# Editing a nanobody against a heavy-metal-associated domain

A phenylalanine on a strand near the target's C-terminus was the most distinctive residue of this site, offering an aromatic ring among methionines and polar side chains. The target was a heavy-metal-associated domain-containing protein from Bacillota, possibly one domain of it. All structures and outcomes here were computed, and none was measured.

Target sequence: MKKLMIMLGNLNCPTCASKVETALARMDGIGSAKVSFGSGVLNIEYDESKVSEERIKQAINRFGVEVTGIFPGKQG

Starting nanobody: QVQLVESGGGLAQAGGSLRLSCAASGRTISDFILAWFRQPPGKEREFVAAGFWSDGSTYYADSVKGRFTISRDNAKNTVYLQMNSLKPEDTAVYYCAAADESDDGPYYEFDYWGQGTQVTVSS

Folding the sequences together gives this model.
């Protein structure tokens, strides 16, 4: 599985973070999705064979949330 | 414990330049992801730039790519943001933030934040 830190913008309400988390967690191929509301950082783990980075960005954008940066996630 | 203090903000004209500094104390900036965030008027905080200690890689928001450069000086325990070709849209309070790369948690968390420095860009 691949891990990313996705920097979120336009998070204008507390429920937006949980809506993004819930929508991503329901997608086939998503192992985990967690938003740190204070920083706007989404930590995501996903199966590249089932879902693409582009599909993840599209799902985020549907809530009016912007992707402002993508970093490698913590590998462990 | 790390304390972060930003400086170098102020008033600039469109097309101008500013250099922000973030002085760290308490611990060296080794082993940290160092980042700049900004909060434009009436908006939530947004990512600007980050640099990883482990491999020296840098990342930028699309809105600042090619104009802003993040750098660090380990001897001075300081991180910088060089801001060129400034636009009125760059007006914001700029925050320095740090995440410990060596932390034992499952994710990188930006636990350390400065107080912010105001940048205002007039047209």
């Amino acid at each position: 599985m691949k891990k990313l830190m996705i920097m979120l913008g336009n998070l204008n309400c507390p429920t937006c973070a949980s809506k993004v988390e819930t929508a991503l967690a329901r997608m086939d191929g998503i192992g985990s999705a967690k938003v740190s509301f204070g920083s706007g950082v989404l930590n995501i783990e996903y199966d590249e064979s089932k879902v693409s980075e582009e599909r993840i960005k599209q799902a985020i954008n549907r809530f009016g949330v912007e992707v402002t940066g993508i970093f490698p996630g913590k590998q462990g | 414990q790390v304390q972060l203090v930003e400086s170098g903000g102020g008033l600039a004209q469109a097309g101008g330049s500013l250099r922000l500094s973030c002085a760290a104390s308490g611990r060296t900036i080794s082993d940290f992801i160092l980042a700049w965030f900004r909060q434009p008027p009436g908006k939530e905080r947004e990512f600007v730039a980050a640099g990883f200690w482990s491999d020296g890689s840098t990342y930028y928001a699309d809105s600042v790519k090619g104009r802003f450069t993040i750098s660090r000086d380990n001897a001075k325990n300081t991180v910088y943001l060089q801001m060129n070709s400034l636009k009125p849209e760059d007006t914001a309070v700029y925050y320095c933030a740090a995440a410990d790369e060596s932390d034992d948690g499952p994710y990188y968390e930006f636990d350390y934040w400065g107080q912010g420095t105001q940048v205002t860009v007039s047209s």

Residues are numbered sequentially along each chain, not by an antibody scheme. Initially, binder F47, A50, F52 and Y59 surrounded that phenylalanine, target F71. In the binder's CDR3 loop, Y107 lay against target N43, E109 hydrogen-bonded to target S36, and the backbones of D103 and G105 bonded to target K74.

Each step edited the reference, meaning the best nanobody so far.

## Step 1: F52Y + Y108H + E109P

F52Y + Y108H + E109P scored far below the starting design. Binder F52 had touched target F71, while binder Y108 had covered target M5, G73 and K74. The variant could not be placed reliably. Proline cannot reproduce the glutamate's hydrogen bond to target S36 and restricts the backbone, which may have contributed.

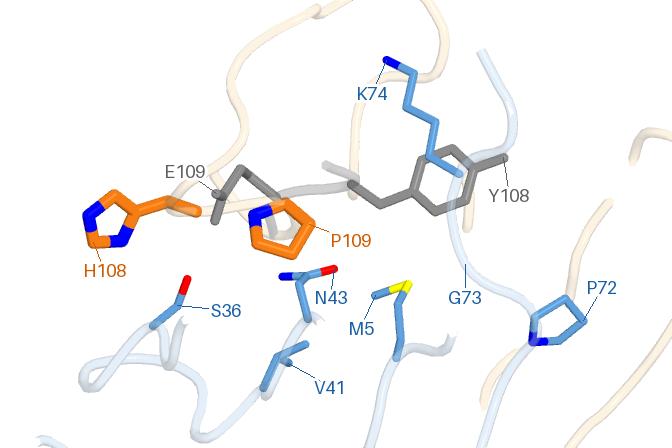
Y108H + E109P laid onto the earlier pose near target M5, S36 and K74, with old side chains gray, new ones orange and target residues blue. In every panel, a dashed line is a polar contact in that particular model; a bond that most other predictions lack is treated as absent in the text.

## Step 2: E101D + Y107F + Y108G

E101D + Y107F + Y108G was a large predicted loss. Binder E101 had only grazed target K74, whereas the two tyrosines had met target N43, M5, G73 and K74. No dependable pose emerged. Glycine may have made CDR3 too flexible, but its effect was not isolated.

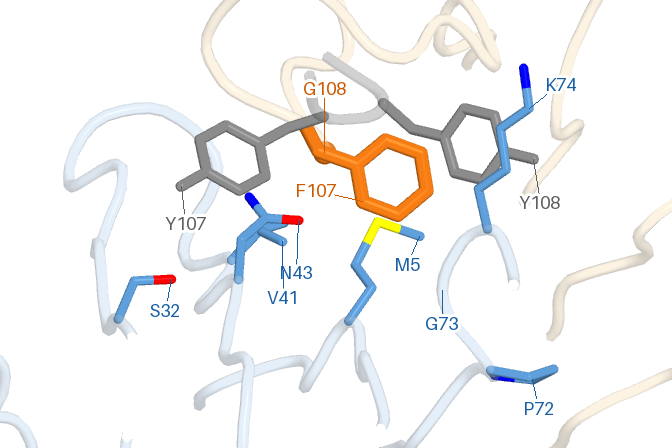
Y107F + Y108G beside target M5, N43, G73 and K74.

## Step 3: D104S + G105A + Y108T

D104S + G105A + Y108T gave a poorer predicted binder. Binder D104 had been marginal to the interface, G105 had bonded to target K74, and binder Y108 had reached target M5. The new contacts were uncertain. Threonine branches close to the backbone and perhaps suited position 108 poorly.

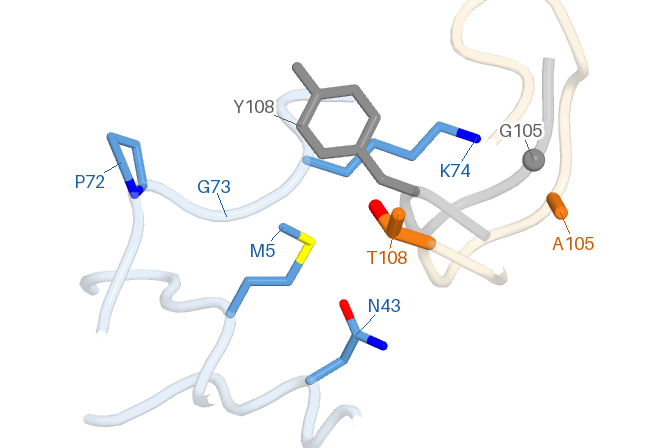
Y108T + G105A near target M5, N43 and K74.

## Step 4: E101W + D103Y + E109K

E101W + D103Y + E109K was expected to reduce affinity greatly, leaving the starting design as the reference. Binder E101 and D103 had sat by target K74, and binder E109 had bonded to target S36. No trustworthy pose was found, but replacing three acids while adding a positive charge plausibly worked against a site containing several lysines.

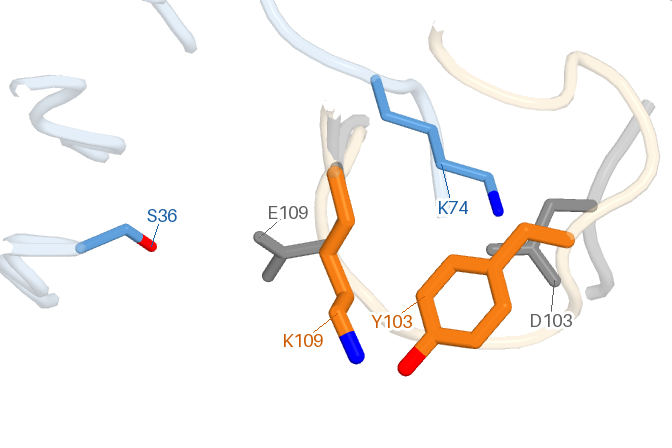
D103Y + E109K with target S36 and K74.

## Step 5: F52R + Y107F + Y108A

F52R + Y107F + Y108A was a predicted gain and became the reference. In CDR2, R52 exchanged ring contact with target F71 for a hydrogen bond to the backbone of target P72, a natural role for arginine's long, donor-rich side chain. Binder F107 spread across target K34, N43 and I44. Binder A108 gave up the tyrosine's contacts, and its backbone bonded to target N43.

Elsewhere, binder I33 met target M5 and F71, and binder E44 bonded to the backbone of target N10. A small residue at 108, less flexible than glycine, may have let the loop settle against the strands, although no edit could be credited alone.

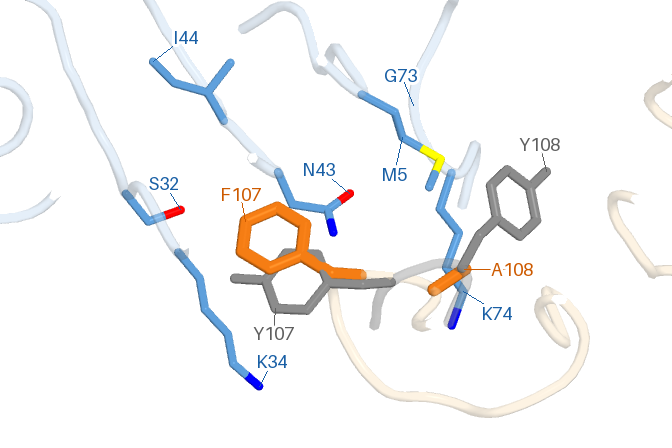
Y107F + Y108A among target M5, K34, N43 and I44.

## Step 6: A50V + G105S

A50V + G105S was predicted to stabilize the complex, and both edits were carried forward. In CDR2, V50 kept alanine's contact with target F71 and also reached M7, suggesting that a modestly larger hydrophobic group filled spare room. Binder S105 preserved the backbone bond to target K74. Binder R52 and S57 gained contact with target F71, while binder Y59 moved from target F71 and P72 to G69.

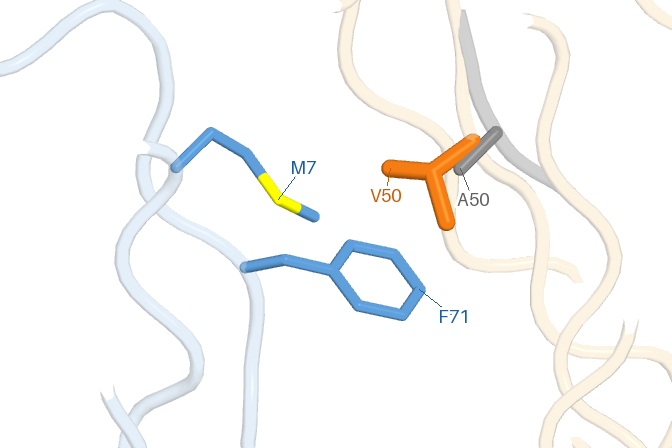
A50V next to target M7 and F71.

## Step 7: R52D + F107D

R52D + F107D made a much poorer predicted binder. In the reference, R52 rested on target F71 and bonded to the backbones of P72 and G73, while binder F107 covered target S32, K34, N43 and I44. The variant's placement was unresolved. Aspartate offers neither arginine's donors nor phenylalanine's broad face, so either edit could have been costly.

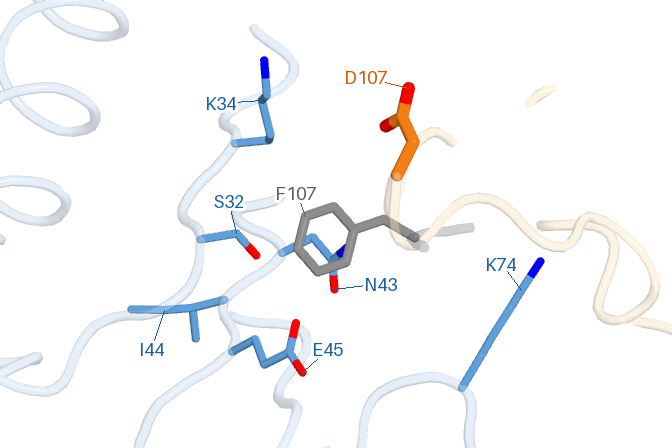
F107D by target S32, K34, N43 and E45.

## Step 8: D100E + F107Y

D100E + F107Y scored far below the reference. Binder position 100 made no lasting target contact with either acid. Binder Y107 retained target K34 and N43 but lost S32 and I44. The backbone bonds from binder D103 and S105 to target K74 disappeared, as did the bond from binder R52 to target G73, although binder E101 gained one to the K74 backbone.

The added hydroxyl may have been hard to accommodate, or the longer acid may have reshaped CDR3 from within.

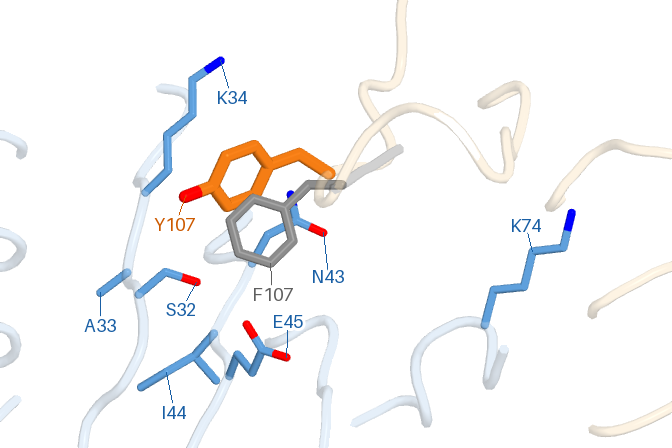
F107Y against target S32, K34, N43 and I44.

## Step 9: S57L + D103E

A large predicted loss followed S57L + D103E. In CDR2, L57 extended serine's contact with target F71 to P72. Binder E103, however, lost both the salt bridge and the backbone bond that aspartate had made with target K74. Binder S105 also released K74, binder V50 left target M7, and binder R52 lost its bond to target G73. Since the charge was unchanged, the grip on the lysine probably depended on geometry too.

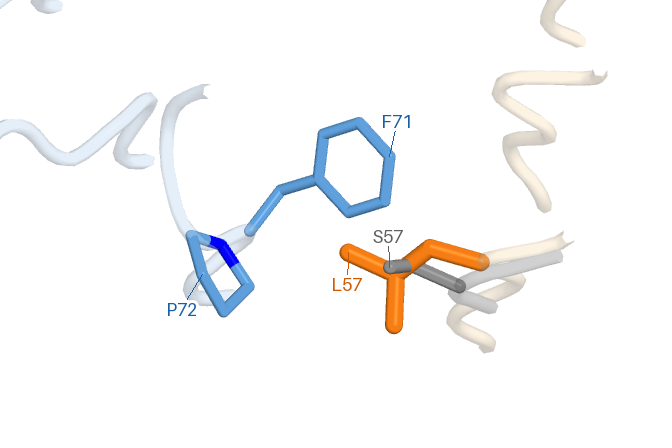
S57L beside target F71 and P72.

## Step 10: R52Y + S102D + F107Y

R52Y + S102D + F107Y was predicted to destabilize the complex severely. Binder S102 had no consistent target partner, but the other edits removed the arginine bonded to target P72 and G73 and added a hydroxyl to the ring lying across target S32, K34, N43 and I44. Those two seemed the likelier causes, though there was no credible pose to check.

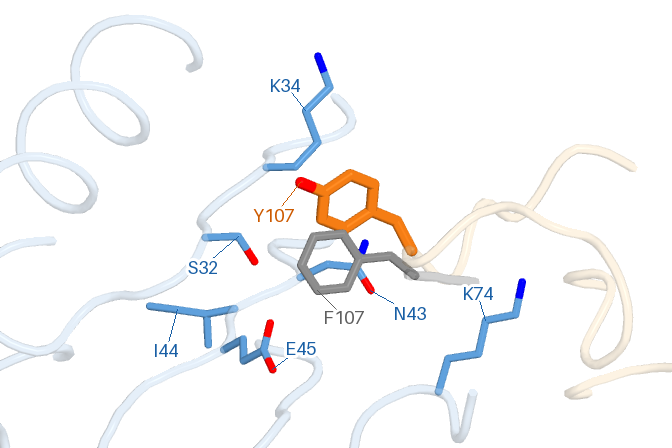
F107Y near target S32, K34, N43 and I44.

## Step 11: I33L + W53L + Y59L

I33L + W53L + Y59L was expected to enhance affinity and became the new reference. Binder L59 kept tyrosine's contacts with target G69 and I70 and added M7 and F71, so leucine may have fitted this hydrophobic patch more closely. In CDR1, L33 still touched target M5 and F71, and binder position 53 remained without a regular partner.

Binder F37 and F110 gained contact with target S39, and binder F107 with target E45, while binder R52 lost its bond to target G73. Position 59 changed most visibly, but the three edits were not separated.

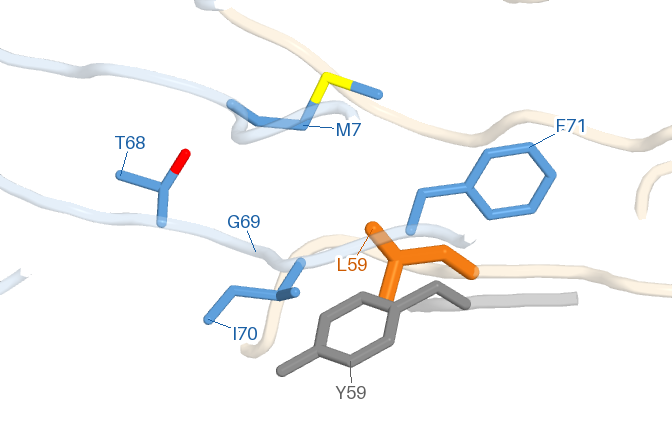
Y59L with target M7, G69, I70 and F71.

## Step 12: R52N + F107K

With R52N + F107K, the design scored far below the reference. It had no reliable pose. Asparagine was probably too short to replace arginine against target F71 and the P72 backbone. Lysine at binder position 107 removed the flat ring and could have put a like charge beside target K34.

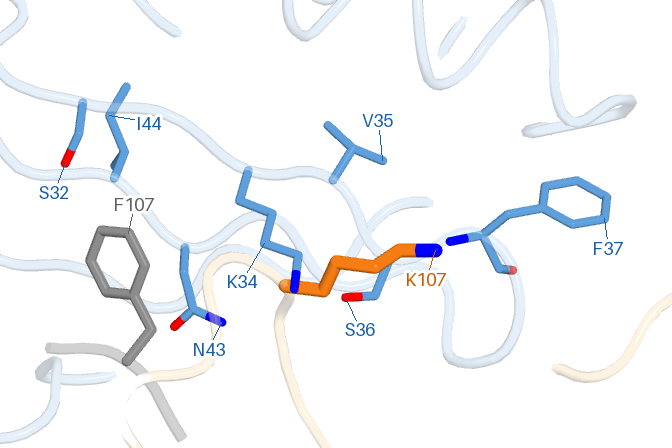
F107K laid onto the earlier pose near target S32, K34 and N43.

## Step 13: S57T + A108Q + F110P

S57T + A108Q + F110P was expected to reduce affinity sharply. Binder T57 kept serine's contacts with target F71 and P72. Binder Q108 lost the backbone bond to target N43 and merely brushed S36, while binder P110 gave up phenylalanine's hold on target M5, S39 and V41.

The pose shifted: binder P106 now engaged target N43, binder F107 reached target M5, and binder D103 and S105 let go of target K74. The CDR3 edits had apparently unseated the loop.

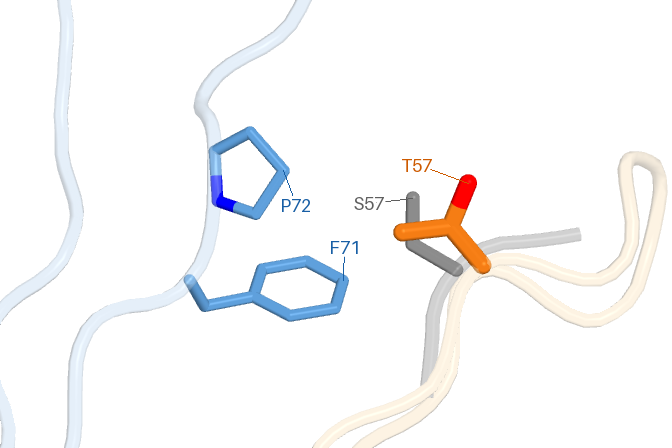
S57T alongside target F71 and P72.

## Step 14: L33R + V50W + R52T

L33R + V50W + R52T produced a far poorer predicted binder. All three original residues had touched target F71, with binder L33 also on target M5 and binder V50 on target M7. The variant could not be positioned with confidence. Charge in this hydrophobic patch, crowding by tryptophan and loss of the bond to target P72 were all plausible causes.

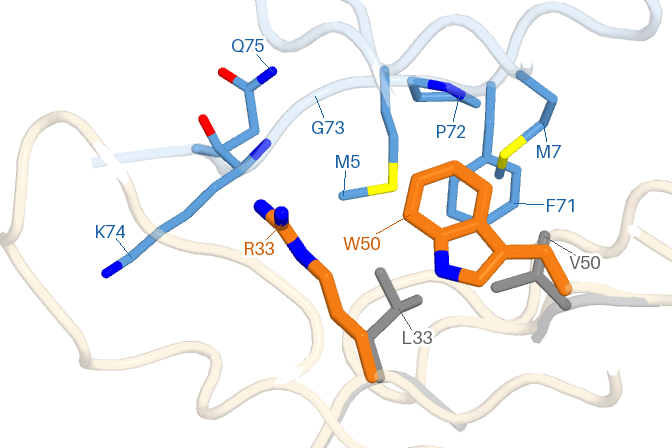
V50W + L33R laid onto the earlier pose around target M5, M7 and F71.

## Step 15: V50L + E101N + D103I

V50L + E101N + D103I brought a large predicted loss. Binder L50 still met target M7 and F71, but nearby contacts rearranged: binder F37 replaced L59 on target M7, and binder S57 left target P72. Binder I103 lost the salt bridge and backbone bond to target K74, and binder S105 lost its bond too. A new backbone bond from binder N101 to that lysine apparently did not compensate.

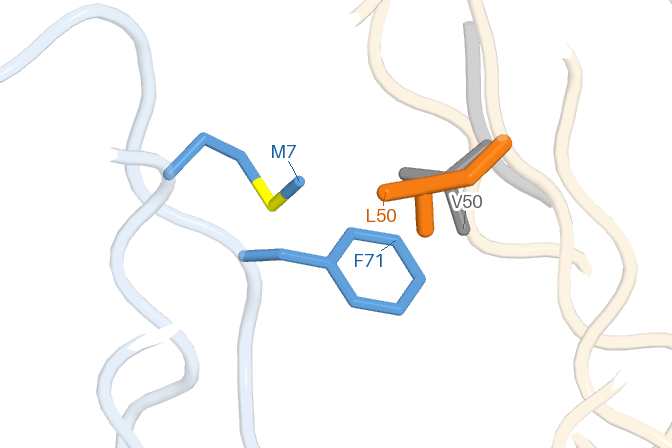
V50L by target M7 and F71.

## Step 16: L33Y + A108T

L33Y + A108T was predicted to destabilize the complex greatly. Binder Y33 retained target M5 and F71 and added hydrogen bonds to the backbones of P72, G73 and K74. Binder T108 kept the bond to target N43 and gained M5. Meanwhile, binder R52 touched target P72 without bonding to it, binder S57 left P72, and binder L59 left target M7. The tyrosine may have displaced CDR2, but these mixed changes did not explain the size of the loss.

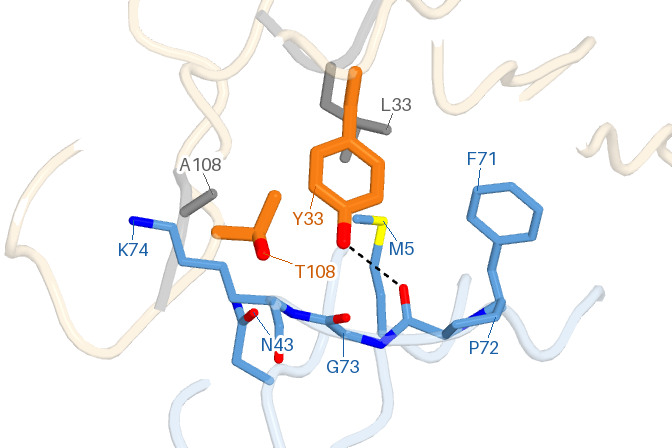
L33Y + A108T among target M5, N43, F71 and P72.

## The best design

The design from step 11 was the best overall and scored far above the start. It carried I33L + A50V + F52R + W53L + Y59L + G105S + Y107F + Y108A, and its interface was predicted with confidence.

Final nanobody: QVQLVESGGGLAQAGGSLRLSCAASGRTISDFLLAWFRQPPGKEREFVAVGRLSDGSTLYADSVKGRFTISRDNAKNTVYLQMNSLKPEDTAVYYCAAADESDDSPFAEFDYWGQGTQVTVSS

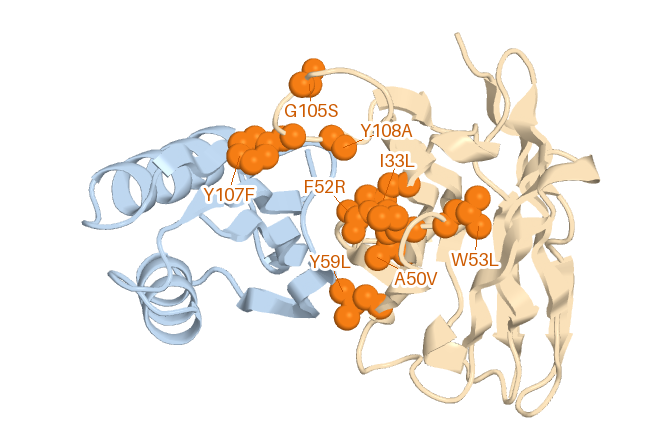
The whole final complex, with the target pale blue, the binder pale orange and side chains that differ from the start as orange spheres.

## What this target wants from a binder

The predictions favored medium-sized aliphatic side chains around target M5, M7 and F71, namely binder L33, V50 and L59. Beside them, binder R52 both lay against target F71 and bonded to the P72 backbone.

In CDR3, they favored phenylalanine at 107 across target S32, K34 and N43 to E45, a small alanine at 108 with its backbone bonded to target N43, and phenylalanine at 110 over target M5, S39 and V41. Acids complemented the target's lysines: binder D103 paired with K74, supported by the binder's S105 backbone, and binder E109 engaged target K34 and S36.

Designs scored poorly when they carried charge or large rings at 33 or 50, replaced R52, put charge or a hydroxyl on residue 107, altered D103 even to glutamate, or introduced proline at 109 or 110. Because every step combined edits, these preferences remain inferences about individual positions.